A minibinder at the surface of a bacterial dioxygenase

The starting design was a 70-residue minibinder that rested its first helix, its first strand and nearby loops against a bacterial dioxygenase. All structures and binding outcomes described here were predicted by computation, and none was measured.

Target sequence: MRGTVPFMTTDTPFHLAFPVHDLAKAEQFYGQLLGCAIGRRSLRWIDFDFFGHQITAHLRPEDCQAATSNKVDGDAVPVRHFGAILPWDHWQALADRLQAEEIDFLLAPKIRFKGKSGEQGTFFIRDPSGNALEFKTFKNKAQIFARGGDDDHI

Starting binder sequence: MSRTETEIAKEVVKAVKEELGLDIDDEEFVLDFNLKDNTAYVYRSGDEDADALVHYKEEDGKLKLTIRRL

Modelled complex:
């Protein structure tokens, strides 16, 4: 059996670097819990295949600070966060697995605009170093960048 | 529980420094693991070619390393 199969790749993958306080804990969270394949590494950083994008955890405990909160549809969530917009089935499977693992959600999985054109799901979690992650999904992928109209206010 | 790749990486860098007689910071190494073969290619930062190939296995609760210079 081959190893981890990435979800979707693009011609221009996104790259993000972020601080962590402990590389072994980052490895367990991103590599094991989230299933992100590990790329190259050193003793101070690890590359992960984060749903087809490259993210790099850097060992910088001094940069691991609590994020400020802001409201998103009435929920208080950190302004600084990163994540992925996943296919619906992949989002649901991840949410179910994280719930089964009894992960402490910043925002528990919820579906918004159910039955409408903008139907979408979201949840927020934190990594062990306090970085906020958001995983989103849209029932209709065309809604990811939708604008204007009665049912599409951002 | 089994060792993380992070824990193995620390042992690999220590062993490679000793084997190759290098007096450089641990942070100067880049590792490219293959978990199916329990190997790691080890580069000094900036090198296009690996400086060593390390095979590792757990034996009697200890990590045993075999280093091949490249």
């Amino acid at each position: 059996m081959r190893g981890t199969v990435p979800f979707m790749t693009t011609d221009t993958p996104f790259h993000l670097a972020f601080p962590v306080h402990d590389l072994a804990k980052a490895e367990q969270f991103y590599g094991q819990l989230l299933g992100c394949a590990i790329g190259r590494r050193s003793l101070r950083w690890i590359d992960f295949d984060f749903f087809g994008h490259q993210i790099t955890a850097h060992l910088r405990p001094e940069d691991c600070q609590a994020a400020t909160s802001n409201k998103v549809d009435g929920d208080a969530v950190p302004v600084r966060h990163f994540g992925a917009i996943l296919p619906w089935d992949h989002w649901q499977a991840l949410a179910d697995r994280l719930q089964a693992e009894e992960i402490d959600f910043l925002l528990a999985p919820k579906i918004r605009f159910k039955g409408k054109s903008g139907e979408q799901g979201t949840f927020f979690i934190r990594d062990p170093s306090g970085n906020a992650l958001e995983f989103k999904t849209f029932k209709n992928k065309a809604q990811i960048f939708a604008r204007g109209g009665d049912d599409d206010h951002i | 529980m089994s060792r993380t790749e992070t824990e193995i990486a620390k042992e690999v860098v220590k062993a490679v420094k000793e084997e190759l007689g290098l007096d450089i910071d641990d942070e100067e190494f880049v590792l490219d693991f293959n978990l199916k073969d329990n190997t790691a290619y080890v580069y000094r930062s900036g090198d296009e070619d690996a400086d060593a190939l390390v095979h590792y296995k757990e034996e009697d609760g200890k990590l045993k390393l075999t280093i091949r210079r490249l």

The binder's T4, E5 and T6 met a target helix bearing L23, A24, E27 and Q28, while its K10, V13 and D26 gathered around L43 in a target loop. Target R41, on a strand, lay at the centre, touched by binder E5, T6, A9, L31 and F33. Binder V30 leaned on target R40 and W45, and the binder's own E27 paired with target R44. Each mutant was made from, and compared with, the best design up to that point, called the current lead.

The binder swap E27I came out behind the starting design in the prediction. The glutamate, in a loop, had both rested against target R44 and formed a salt bridge with it. Isoleucine still touched the arginine but had no charge to offer, which suggested that the ionic pairing was the useful part of the contact.

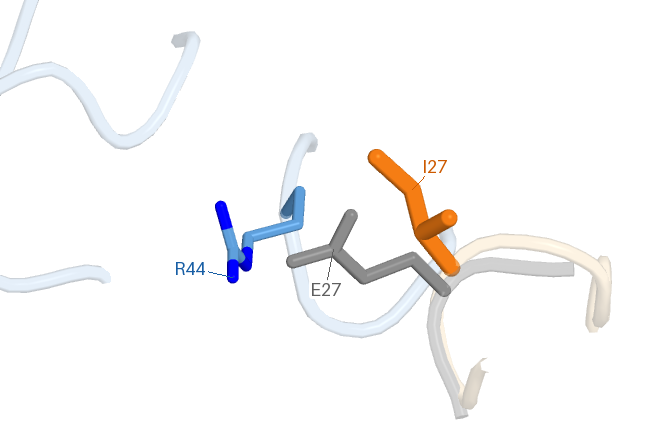
Binder E27I beside target R44, with the old side chain in gray, the new one in orange and the target in blue. Dashes in these pictures mark polar contacts in a single prediction; the text goes by what most predictions agree on, which may be fewer bonds.

With K36E, in another binder loop, the modelled interaction stayed about as strong. The lysine had only grazed target M1, and the glutamate made no lasting contact, so there was apparently little to lose.

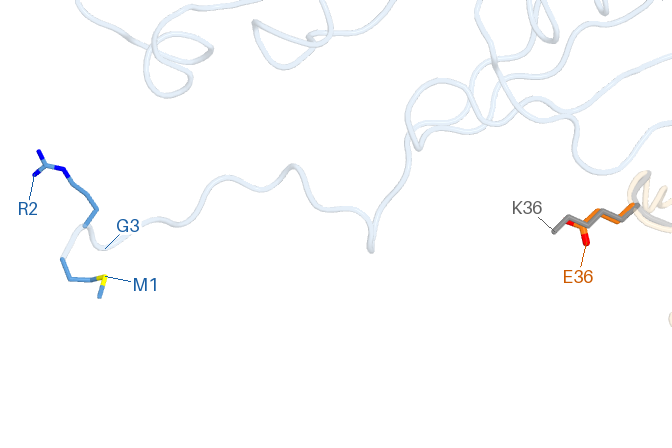
Binder K36E with target M1, R2 and G3.

The mutant K36R likewise came out level in the prediction. Arginine preserved the positive charge but found no regular partner on the target. Neither charge seemed to matter here, and the lysine was retained.

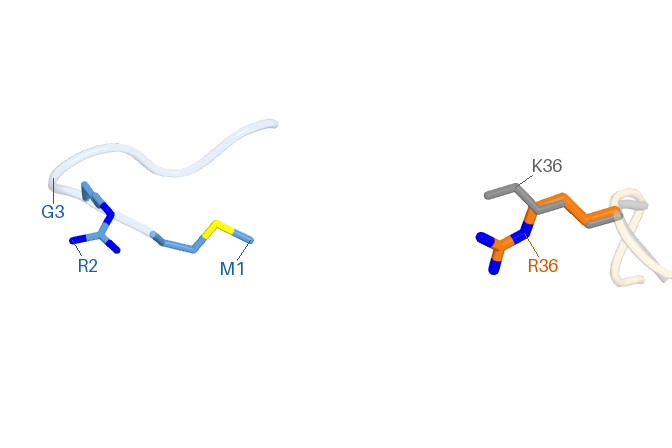
Binder K36R with target M1, R2 and G3.

Swapping in lysine with E28K left the prediction essentially unchanged. Although it neighboured the binder's salt-bridging E27, this loop position did not consistently reach the target with either side chain, which probably explained its tolerance of a reversed charge.

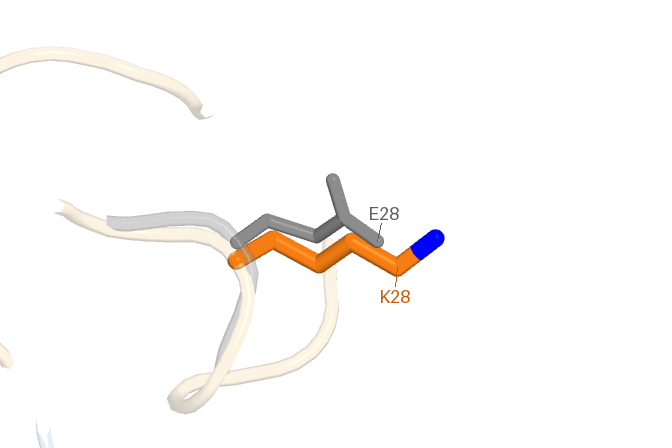
Binder E28K, with no target residue near enough to be drawn.

The modelled interaction got weaker with binder E27R. The new arginine still lay against target R44, but the salt bridge gave way to two positive charges close together. Elsewhere, binder V30 lost touch with target R40, and binder T4 gained contact with target E27. Both replacements of the binder's E27 thus pointed to a preference for an acid opposite R44.

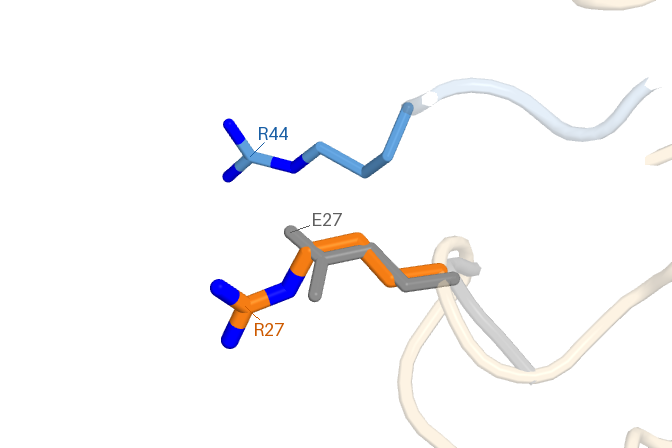
Binder E27R beside target R44.

L31E, in the binder's first strand, came out far behind in the prediction. The backbone hydrogen bond to target R41 survived, but leucine's packing against that residue did not. Binder D26 and E27 also lost their packing against target L43 and R44, respectively. A glutamate might seem a natural partner for arginine, yet no salt bridge appeared, and the swap seemed to disturb the adjoining loop.

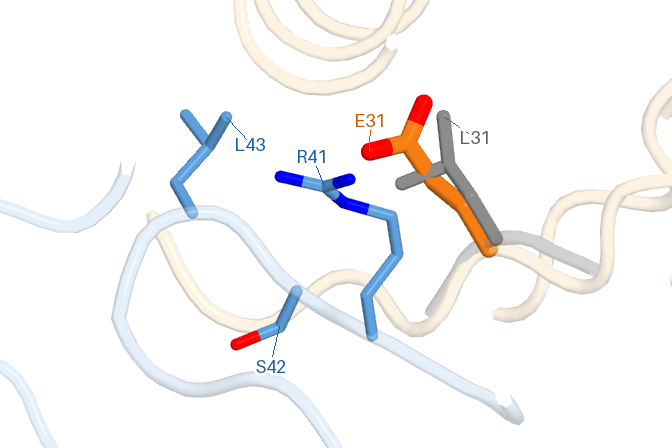
Binder L31E with target R41, S42 and L43.

T4L, just before the binder's first helix, came out ahead in the prediction. Threonine had touched only target Q28, whereas leucine lay across A24, E27 and Q28. Its larger nonpolar side chain plausibly suited the patch formed by the alanine methyl group and the carbon stems of the two polar residues. This mutant replaced the starting design as the current lead.

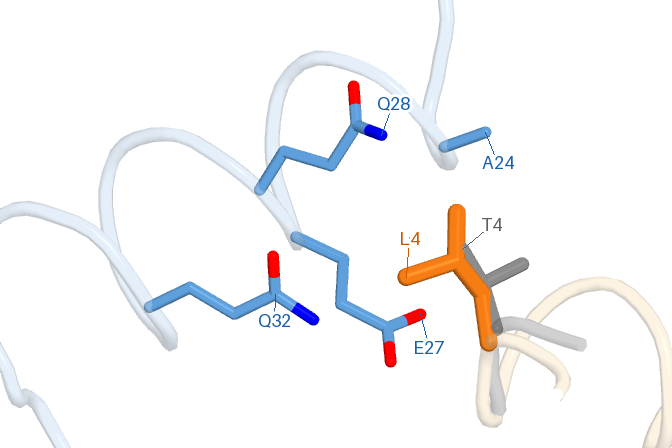
Binder T4L with target A24, E27, Q28 and Q32.

In that new background, L4R made the modelled interaction much weaker. Arginine kept contact with target Q28 but gave up A24 and E27, the very residues leucine had gained. Length alone did not appear to be enough, and a flexible, charged side chain was probably a poor cover for this patch.

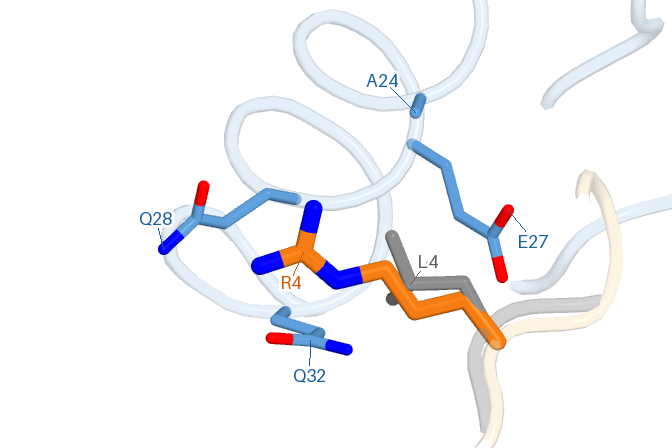
Binder L4R with target A24, E27, Q28 and Q32.

L31E was then made in the lead carrying L4, and it again fell far behind in the prediction. In this lead, leucine's only steady link to the target was its backbone hydrogen bond with R41. The mutant could not be placed reliably on the target, so its contacts were unknown, but the penalty held in both backgrounds.

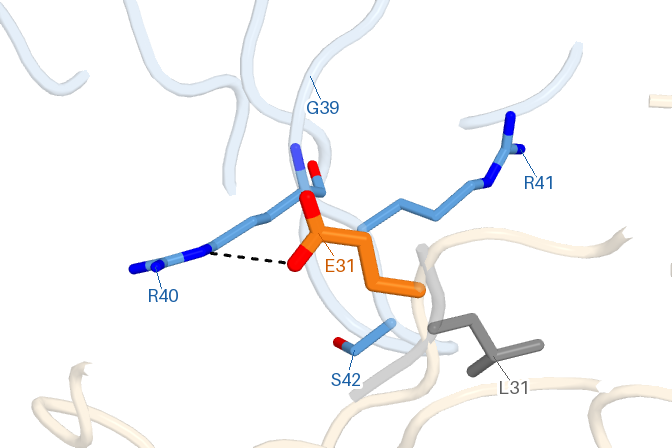
Binder L31E with target G39, R40, R41 and S42.

The mutant T6K, in the binder's first helix, had a much weaker modelled interaction. Threonine had nestled against target L23 and A24, hydrogen bonded to E27 and R41, and made a further bond to E27 through the backbone. No dependable binding arrangement emerged with lysine, which was probably too long for a site where a small side chain linked the target's helix and strand.

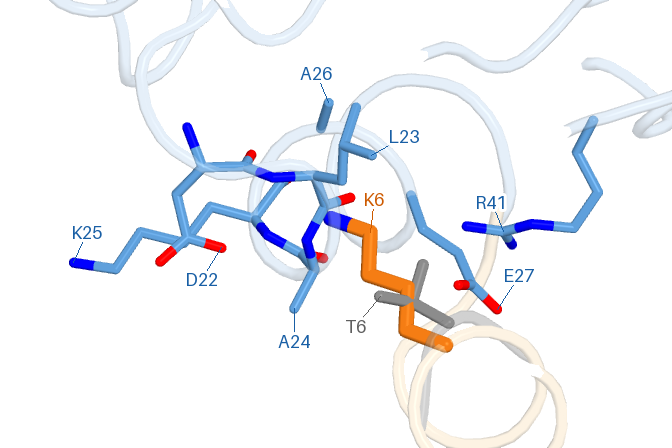
Binder T6K laid onto the earlier design's pose, among target residues including L23, A24, E27 and R41.

L31Q finished far behind the current lead in the prediction. Its position on the target was uncertain, and so was the fate of the backbone bond to target R41. Because glutamine is neutral, negative charge alone could not account for the sensitivity of this position.

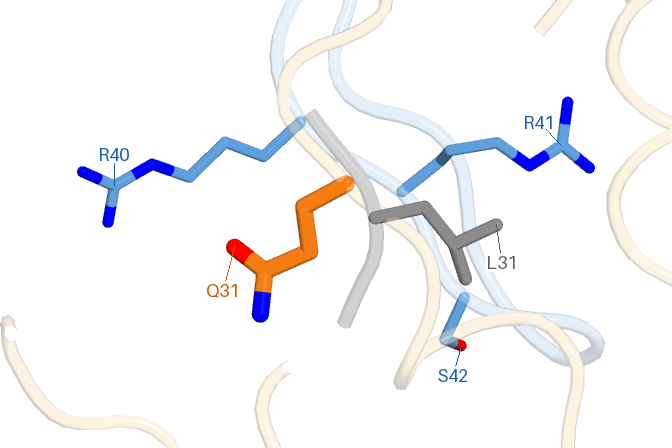
Binder L31Q laid onto the earlier design's pose, with target R40, R41 and S42.

With L31W the modelled interaction also got much weaker, and no convincing complex was obtained. Tryptophan is largely nonpolar but far bulkier than leucine. Together with the glutamate and glutamine mutants, this suggested that both leucine's size and its hydrophobicity helped hold the binder strand where it could pair with target R41.

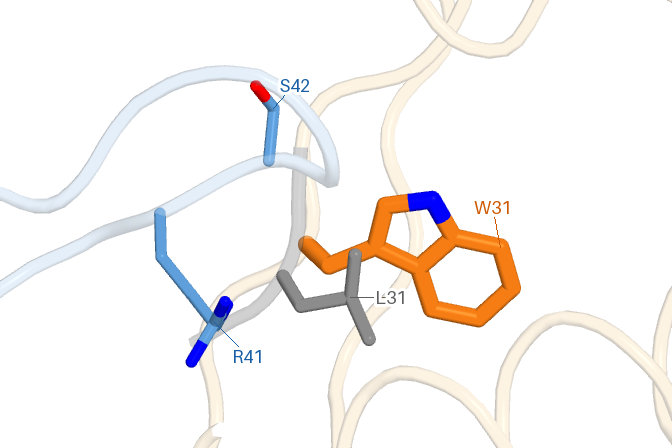
Binder L31W laid onto the earlier design's pose, with target R41 and S42.

The prediction put T6Q far behind the current lead. Glutamine can donate and accept hydrogen bonds, yet the mutant found no well-defined seat on the target. Polarity was seemingly insufficient without threonine's compact shape, which allowed bonds to target E27 and R41 alongside close contact with L23 and A24.

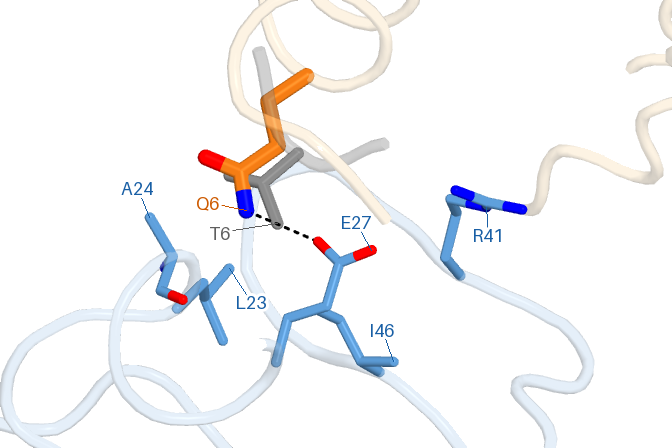
Binder T6Q with target L23, A24, E27, R41 and I46.

L4F weakened the modelled interaction. Phenylalanine kept target E27 and Q28 and reached Q32, farther along the helix, but lost A24. Of the residues tried at binder position 4, only leucine touched that alanine, so fit to this part of the helix may have counted for more than nonpolar bulk.

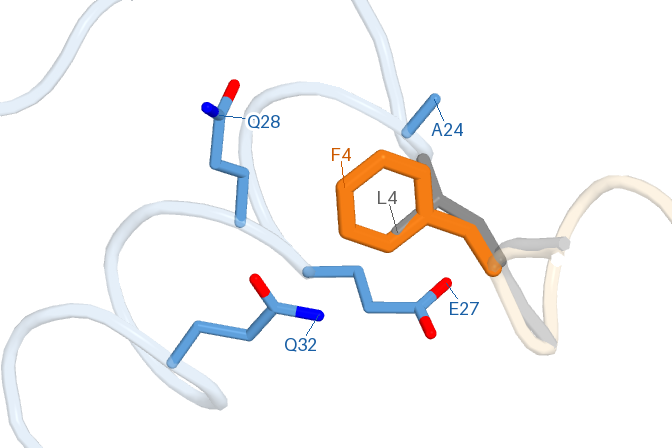
Binder L4F with target A24, E27, Q28 and Q32.

F33D, in the binder's first strand, came out far behind in the prediction. The aromatic ring had rested against target R41, whereas aspartate made no persistent contact. Binder E5 also lost its packing and salt bridge with R41 and sat near the like-charged target E27, while binder D26 parted from target L43. A new salt bridge from binder D32 to target R40 did not compensate. A broad ring, which can lie along an arginine side chain, appeared to serve R41 better than a short acid.

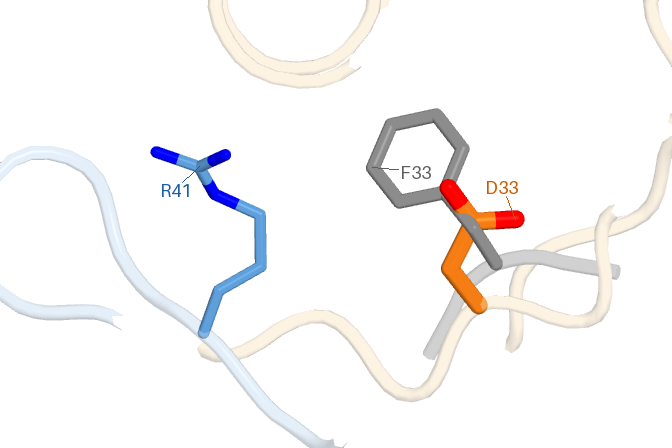
Binder F33D beside target R41.

With E5L, at the start of the binder's first helix, the modelled interaction got stronger. Glutamate had touched target I38 and R41 and formed a salt bridge with the latter, while leucine kept only the backbone hydrogen bond to target E27. These contacts did not explain the gain. Leucine's tendency to form helices, or the removal of an acid near target E27, may have contributed. The mutant, now carrying both T4L and E5L, became the current lead.

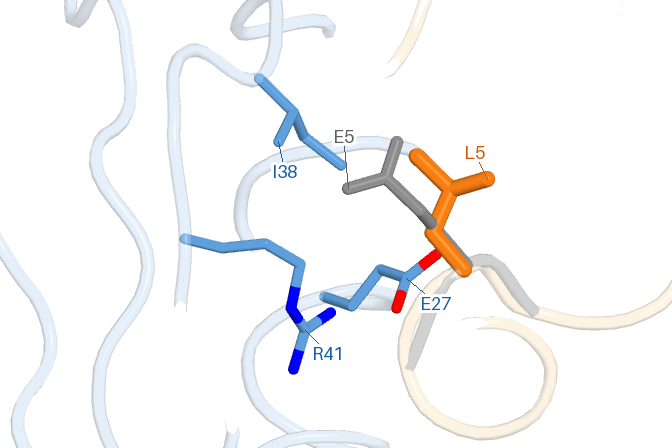
Binder E5L with target E27, I38 and R41.

T6D trailed far behind this lead in the prediction, and its placement on the target could not be trusted. Aspartate is close to threonine in size but lacks its methyl and hydroxyl groups, and it would bring a negative charge next to target E27. As with lysine and glutamine, the likely problem was the loss of threonine's combined shape and hydrogen bonding.

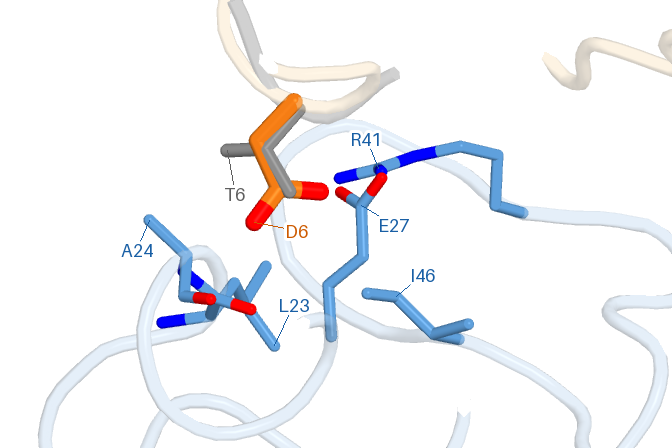
Binder T6D laid onto the earlier design's pose, with target L23, A24, E27, R41 and I46.

K10Q, farther along the same binder helix, left the modelled interaction about the same. Lysine only brushed target L43 in the current lead, and glutamine did likewise, so the charge seemed to contribute little. The swap was not carried forward.

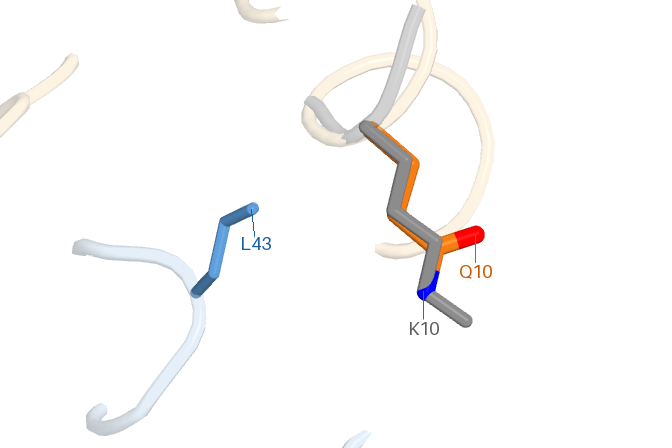
Binder K10Q beside target L43.

The best design overall therefore combined T4L and E5L. It came out far ahead of the starting design in the prediction, and its interface was modelled with confidence.

Final binder sequence: MSRLLTEIAKEVVKAVKEELGLDIDDEEFVLDFNLKDNTAYVYRSGDEDADALVHYKEEDGKLKLTIRRL

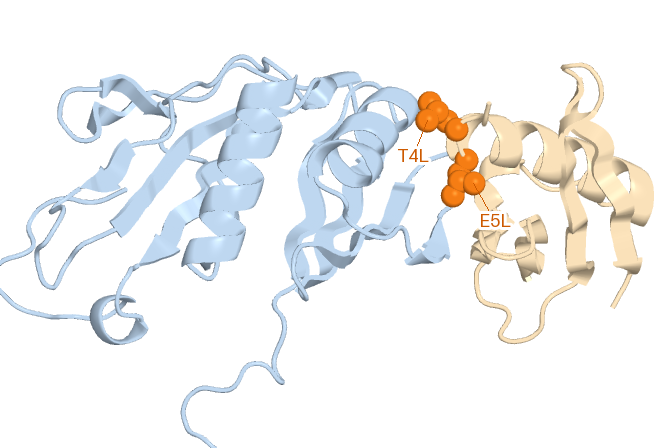
The whole final complex, with the target in pale blue, the binder in pale orange and the side chains changed by T4L and E5L as orange spheres.

Against this target, the predictions favored a binder that covered the helix around A24 and E27 while surrounding R41. On the helix side, binder position 4 did best with leucine, ahead of threonine, arginine and phenylalanine. Position 5 preferred leucine to glutamate, even at the cost of a salt bridge, and position 6 called for threonine, with lysine, glutamine and aspartate all heavily penalized. Beside target R41, the predictions favored leucine at binder position 31 and phenylalanine at 33, while target R44 was best met by glutamate at binder position 27. Binder A9, V13, V30 and D32 completed the interface but were never varied, and positions 10, 28 and 36 were indifferent to the swaps tried. The changes to avoid were a polar or oversized residue at 31, loss of the acid facing target R44, and the exchange of a nonpolar strand residue for an acid simply because a target arginine lay nearby.